# Substitutions in a minibinder against a putative flavin-nucleotide-binding protein

The target is a putative flavin-nucleotide-binding protein from bacteria.

Target sequence: MRKMTETEINELVKNSNWATICTVTPDGLPYAIEATYFIDGKYIGFMINPRGRTMQNLKHNPNLILKITQASGDLSKWAGVSLFGTGQNITDSDAIRKGWELLGEVMNTDYTTVTEKCNNTEQRSPYLKCTISQITGRSS

Starting binder sequence: SDEEERDRLRAAFQEALAEFLAGNLSPEEREAKESELKGFLLMFMVQRGGDGVSTEEEREQQEELEEDYREAMQ

Predicted structure:
Amino acid sequence: MRKMTETEINELVKNSNWATICTVTPDGLPYAIEATYFIDGKYIGFMINPRGRTMQNLKHNPNLILKITQASGDLSKWAGVSLFGTGQNITDSDAIRKGWELLGEVMNTDYTTVTEKCNNTEQRSPYLKCTISQITGRSS
Amino acid sequence: SDEEERDRLRAAFQEALAEFLAGNLSPEEREAKESELKGFLLMFMVQRGGDGVSTEEEREQQEELEEDYREAMQ
């Protein structure tokens, strides 16, 4: 195994759009879910369950790791990137709308009309914005 | 409430699905309606599914909506 170059890391992050979100419970235990991410400027964003455990964990401890992995079926080629940082639940309505637009670009779908029709953002923002401070990567 | 919002989203999905299945849409309208249906499924999943809070009933409802969508796209 070897250390990935910055270029290899950037290409993997730009093209994967699927990550494990690792947070810490109030009792200090690991917790993880998987979700589709989008890039919002220098941030990595997710639209996730606003009432879920991930958001609750981040209220107590904002630290997280995002883990992005790829592996061939026979495991002969693989890559793993860890992004260390903090997560914030974004409640600004314009930012939430931008998050849905960006996710829609990743998923090739327009979600913004649906969100406006259903008023689903007022007290329950799904937007998790991740500020990344350190990145490491290893590969085959 | 969360239950009221879920019911509203479900009703909106069913209404959009009925319009899609009626077959009166132009090709462009049909494509837009398909994107709308995908949007409801994701919104329903994000607002109600996963991450340690969904009930068995909520998971069954999610699976039903996804199945209805798949059948409509055939």
């Amino acid at each position: 195994m070897r250390k990935m170059t910055e270029t290899e890391i950037n290409e993997l992050v730009k093209n994967s759009n699927w990550a494990t979100i690792c947070t810490v419970t109030p009792d200090g235990l690991p917790y993880a879910i998987e979700a589709t991410y989008f890039i919002d400027g220098k941030y990595i964003g997710f639209m996730i369950n606003p009432r879920g455990r991930t958001m609750q964990n981040l209220k107590h401890n904002p630290n997280l790791i995002l883990k992005i992995t790829q592996a061939s079926g026979d495991l002969s080629k693989w890559a793993g990137v860890s992004l260390f940082g903090t997560g914030q639940n974004i409640t600004d309505s314009d930012a939430i709308r931008k998050g849905w637009e960006l996710l829609g670009e990743v998923m090739n779908t327009d979600y913004t009309t649906v969100t406006e029709k259903c008023n689903n953002t007022e007290q329950r923002s799904p937007y998790l914005k991740c500020t990344i401070s350190q990145i490491t990567g290893r590969s085959s | 409430s969360d239950e009221e919002e879920r019911d509203r989203l479900r009703a909106a999905f069913q209404e959009a699905l009925a319009e899609f299945l009626a077959g009166n849409l132009s090709p462009e309208e049909r494509e837009a309606k398909e994107s709308e249906l995908k949007g409801f499924l994701l919104m329903f999943m994000v607002q109600r599914g996963g991450d340690g809070v969904s009930t068995e009933e909520e998971r069954e409802q999610q699976e039903e909506l996804e199945e209805d969508y798949r059948e409509a796209m055939q």

All structures and outcomes here come from computational prediction, and none from an assay.

## The binder's helices and loop

What happens with Gly39Phe, in the binder's helix 2? The substitution is predicted to weaken binding. Neither the starting design nor the mutant settles reliably on the target, so contacts cannot say why.

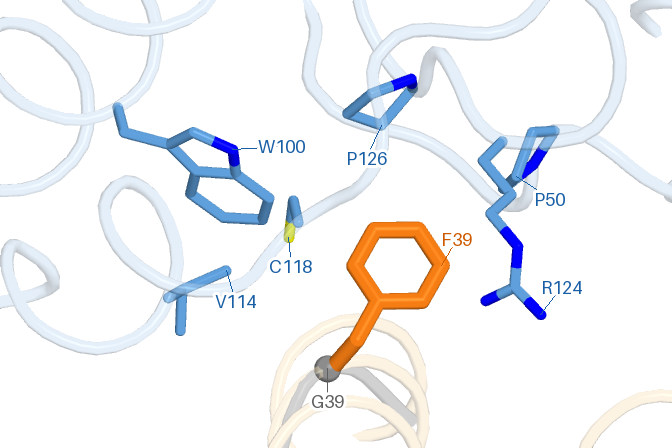
Gly39Phe near target Trp100, Val114 and Cys118, with the old binder laid onto the new pose, the old side chain gray, the new one orange and target residues blue. Each close-up shows one of several predicted models, with close polar atoms joined by dashes; a bond that most other predictions lack is treated as absent in the text.

How does Glu36Trp, in the same helix, compare? Weaker binding is predicted. An acid gives way to a large aromatic ring, but the binder's placement remains uncertain.

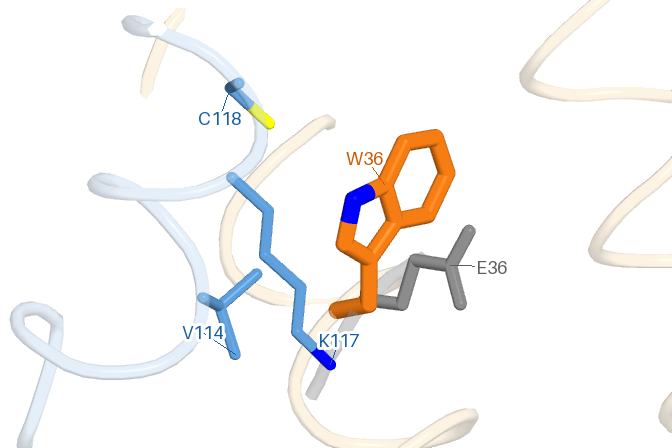
Glu36Trp near target Val114, Lys117 and Cys118, with the old binder overlaid on the new pose.

What does Leu9Tyr do in helix 1? Predicted binding is about the same. The mutant still has no dependable pose, and the starting design remains the parent sequence.

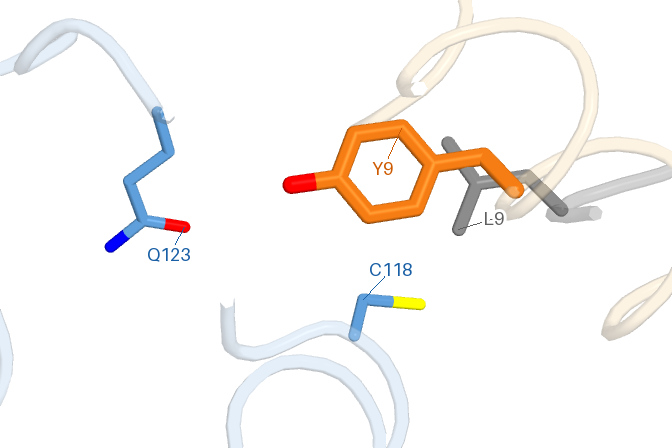
Leu9Tyr with target Cys118 and Gln123.

And Lys38Ala, in helix 2? It is predicted to weaken binding. A long, positive side chain shrinks to a methyl group, with no trustworthy interface to interpret on either side.

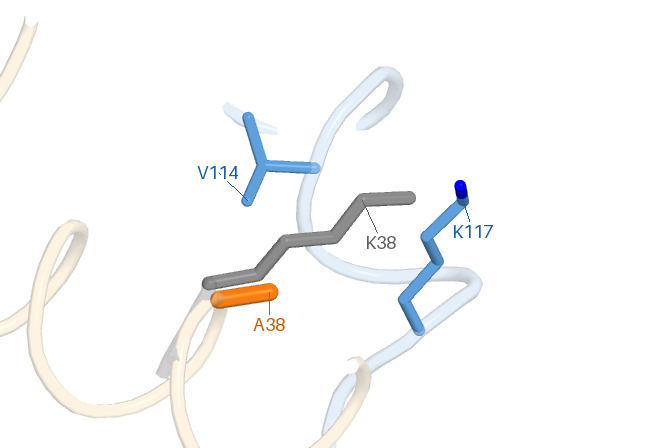
Lys38Ala near target Val114 and Lys117, with the old binder overlaid on the new pose.

What about Asp51Met, in the loop after helix 2? The prediction is weaker binding. Methionine lacks aspartate's charge and hydrogen-bonding oxygens, but without a reliable pose the cause stays open.

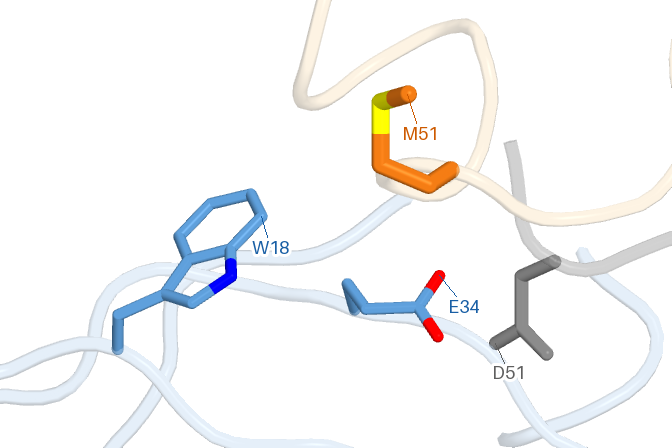
Asp51Met near target Trp18 and Glu34, with the old binder overlaid on the new pose.

## The end of helix 2 and the loop

What follows from Gln47Leu, late in helix 2? This substitution is predicted to strengthen binding. The binder now takes a well-defined position, with its Leu47 resting against target Trp100 and Pro126. Both offer nonpolar rings, which probably suit leucine better than glutamine's polar amide. The mutant becomes the parent sequence.

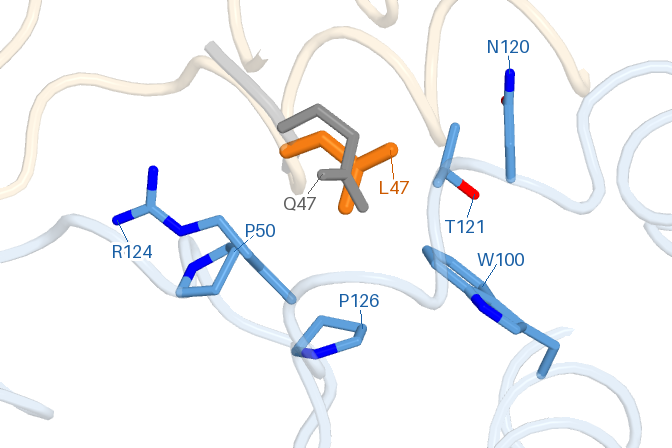
Gln47Leu with target Pro50, Trp100 and Pro126.

How does Val53Thr fare in the loop? It is predicted to weaken binding. The binder's Val53 lies against target Arg51 and Gly52, whereas the mutant cannot be placed with confidence. Threonine has nearly the same shape but trades a methyl for a hydroxyl, suggesting that this contact favors a nonpolar surface.

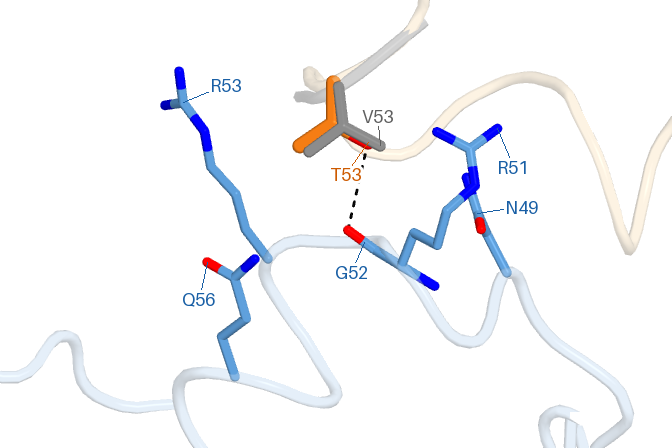
Val53Thr with target Arg51, Gly52 and Arg53.

What is the effect of Met43Arg, in helix 2? Predicted binding weakens sharply. The binder's Met43 nestles among target Trp100, Tyr111, Val114 and Thr115, and with arginine the defined pose disappears. A charge is probably costly to bury in this largely hydrophobic patch.

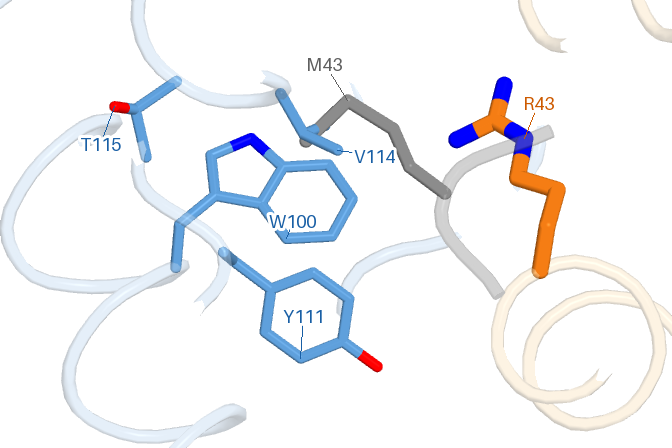
Met43Arg with target Trp100, Tyr111, Val114 and Thr115.

What about its neighbor, Leu42Asn? Little change in binding is predicted. The binder's Leu42 touches target Tyr111; asparagine keeps that contact and adds a hydrogen bond to it, while binder Arg8 gains contact with target Thr121. The new bond may only repay the cost of taking an amide out of water. The parent sequence keeps leucine.

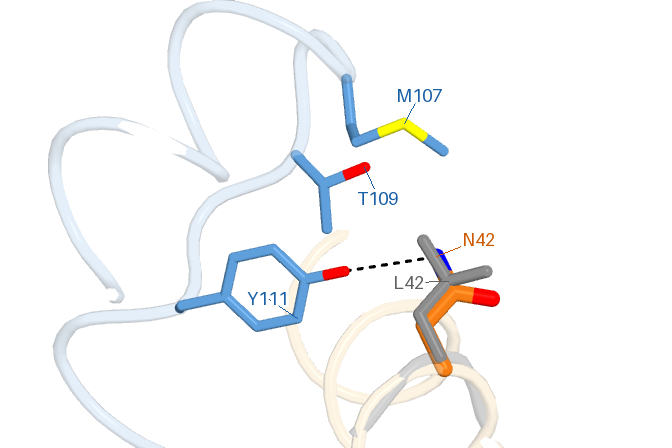
Leu42Asn with target Met107, Thr109 and Tyr111.

## Around the target's Arg51

What does Asp2Ser do at the start of helix 1? It is predicted to weaken binding greatly. The binder's Asp2 lies against target Arg51 and forms a salt bridge with it, while the mutant has no reliable pose. Serine may be too small to hold this contact, though one mutant cannot separate the effects of size and charge.

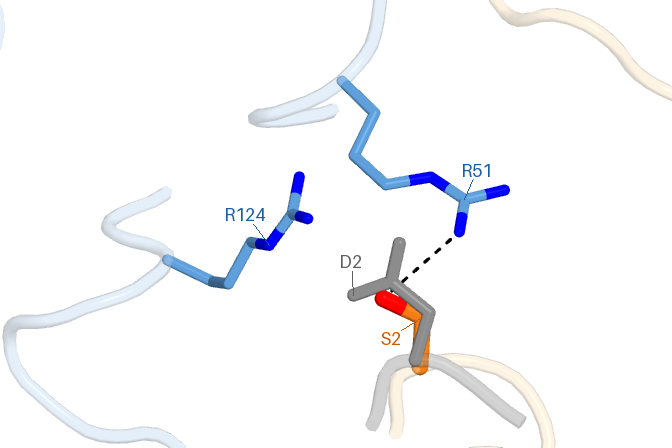
Asp2Ser with target Arg51 and Arg124.

How does Glu58Arg, in helix 3, turn out? Much weaker binding is predicted, and the pose becomes uncertain. The binder's Glu58 has no steady contact with the target, so no lost contact explains this. Reversing the charge might repel nearby target Arg51 or disturb the binder's own fold.

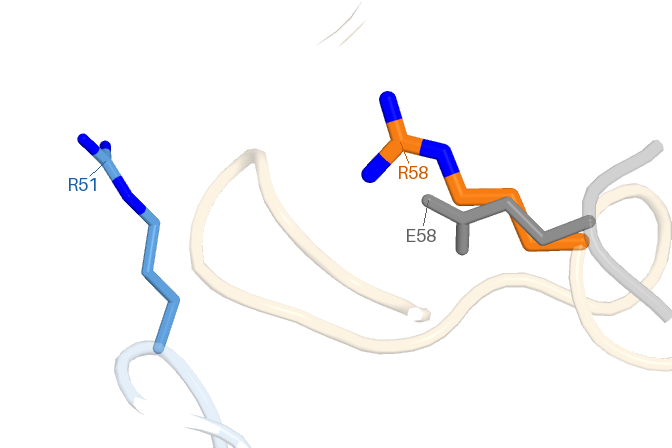
Glu58Arg with target Arg51.

What comes of Arg48Tyr, at the end of helix 2? The substitution is predicted to strengthen binding greatly. Both side chains only graze target Asn49 and Arg51, so direct contact explains little. Elsewhere, binder Lys38 gains a hydrogen bond to the backbone of target Met107, and binder Leu42 leaves target Tyr111. Removing a positive charge near target Arg51 may help the helix settle. This mutant, which retains Leu47, is the new parent sequence.

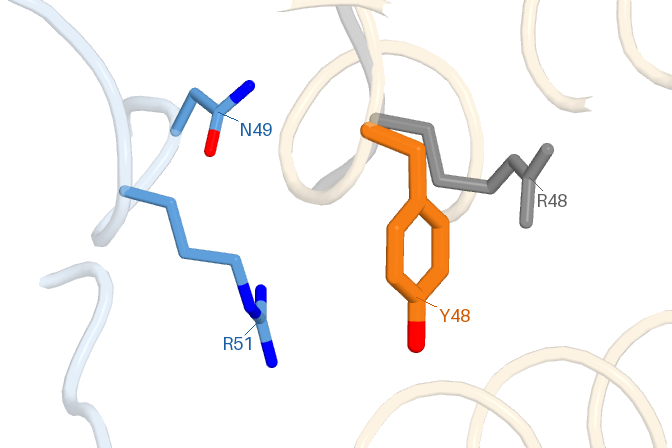
Arg48Tyr with target Asn49 and Arg51.

## The faces of helices 1 and 2

What happens with Leu47Ala? Binding is predicted to weaken severely. The binder's Leu47 reaches target Trp100 and Pro126, but alanine merely brushes target Asn49, Pro50 and Arg51. New contacts from binder Glu5 to target Gln123 and binder Leu42 to target Tyr111 do not compensate. Taken with glutamine, this suggests the site needs both reach and nonpolar character.

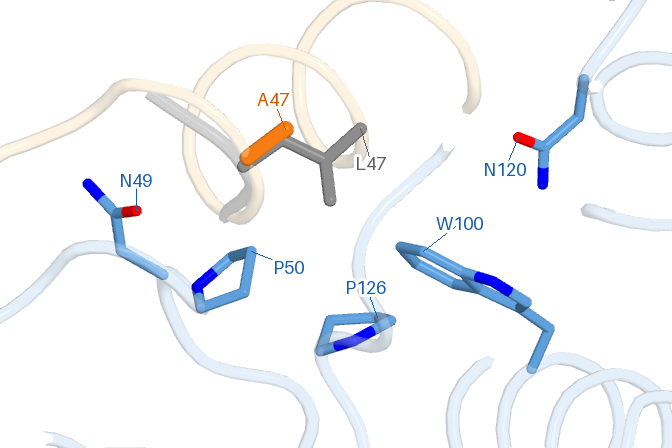
Leu47Ala with target Asn49, Pro50, Trp100 and Pro126.

And Gly39Ile? It is predicted to weaken binding. The binder's Gly39 scarcely meets target Thr109, Tyr111 and Val114, whereas isoleucine presses against them, and binder Met43 gains contact with target Cys118. However, binder Leu9 loses Cys118, and binder Ser35 loses its hydrogen bond to the backbone of target Asp110. Bulk here probably displaces the helix, which would also fit the phenylalanine result.

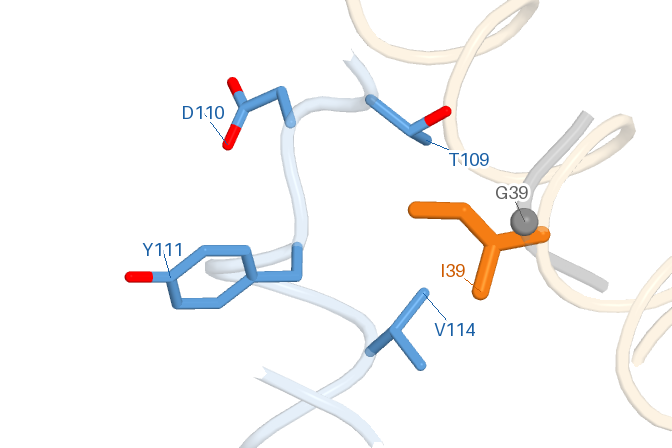
Gly39Ile with target Thr109, Asp110, Tyr111 and Val114.

How does Asp2Tyr compare? Predicted binding holds roughly level. In this parent sequence, binder Asp2 forms a salt bridge with target Arg124; tyrosine instead leans on target Arg51. Binder Glu5 gains contacts with target Glu122 and Gln123, while binder Ser35 loses its bond to target Asp110. A ring against arginine may stand in for the salt bridge as serine could not, although serine was tried in an earlier parent sequence. Asp2 stays.

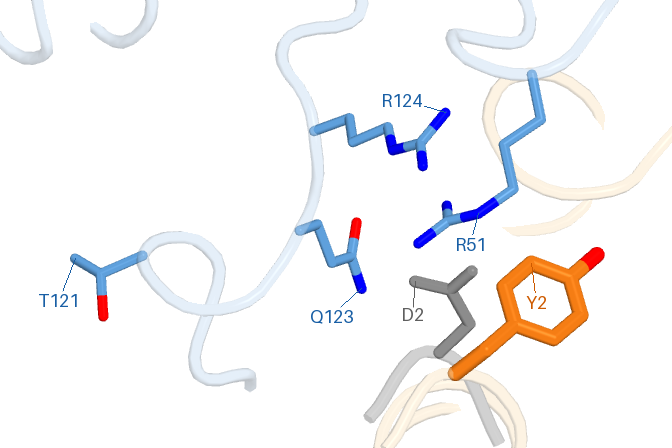
Asp2Tyr with target Arg51, Gln123 and Arg124.

What does Glu36Trp do in the current parent sequence? It is again predicted to weaken binding. The binder's Glu36 touches target Thr113 and forms a salt bridge with target Lys117. Tryptophan hydrogen-bonds to Thr113 and contacts both it and target Val114, but gives up the salt bridge. Binder Leu42 regains target Tyr111, while binder Ser35 and Lys38 lose their bonds to the target's backbone and binder Phe40 loses target Cys118. The ring seems to cost a charge pair and unseat its neighbors.

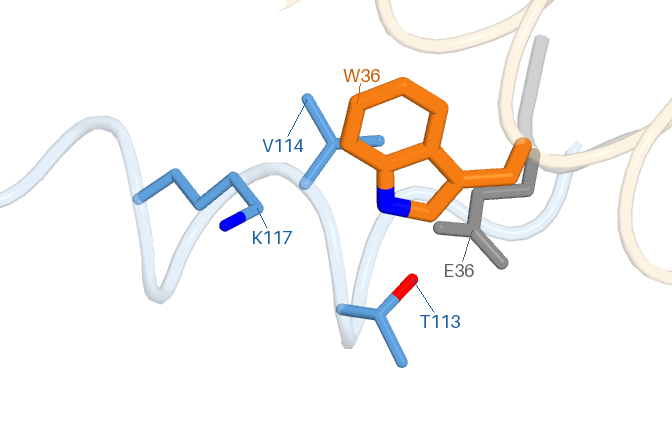
Glu36Trp with target Thr113, Val114 and Lys117.

What about Phe40Tyr, in helix 2? Binding is predicted to stay much the same. The binder's Phe40 sits against target Val114, Lys117 and Cys118, and tyrosine keeps Val114 and Cys118. The shared ring probably does the work, with the hydroxyl adding little. The parent sequence keeps phenylalanine.

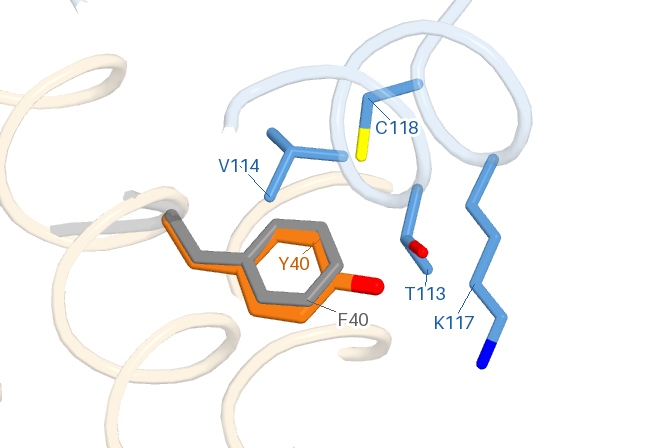
Phe40Tyr with target Val114, Lys117 and Cys118.

## The whole interface

The best design carries Gln47Leu and Arg48Tyr. It has a confidently modelled interface and is predicted to bind much more strongly than the starting design.

Final binder sequence: SDEEERDRLRAAFQEALAEFLAGNLSPEEREAKESELKGFLLMFMVLYGGDGVSTEEEREQQEELEEDYREAMQ

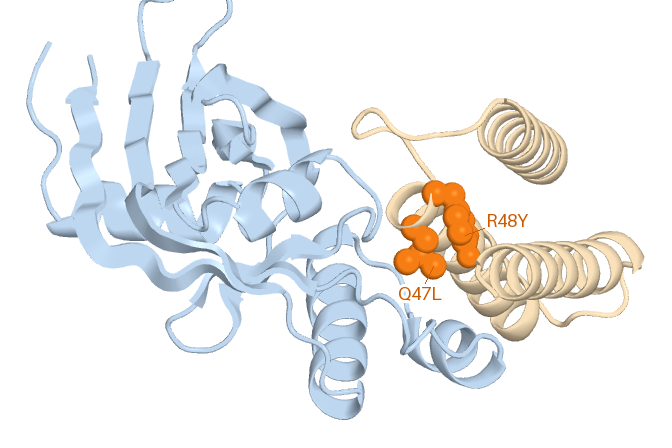
The final complex, with the target pale blue, the binder pale orange and the side chains that differ from the start as orange spheres.

The predictions favor a nonpolar face on the binder's helix 2: Leu47 against target Trp100 and Pro126, Met43 against target Trp100, Tyr111 and Val114, and an aromatic ring at binder position 40 against target Val114 and Cys118. They also favor glycine at binder position 39 and tyrosine over arginine at 48.

Polar contacts flank this face. Binder Glu36 pairs with target Lys117, and binder Ser35 and Lys38 bond to the target's backbone. In the loop, binder Asp51 hydrogen-bonds to target Tyr31, Arg53 and Thr54, while nonpolar binder Val53 covers target Arg51 and Gly52. Binder position 2 accepts aspartate or tyrosine near the target's arginines, and 42 accepts leucine or asparagine.

On the binder, the predictions argue against bulk at 39, tryptophan at 36, arginine at 43 or 58, a small or polar side chain at 47, threonine at 53 and serine at 2. Extra contacts at one position seem to offer little when they displace those of its neighbors.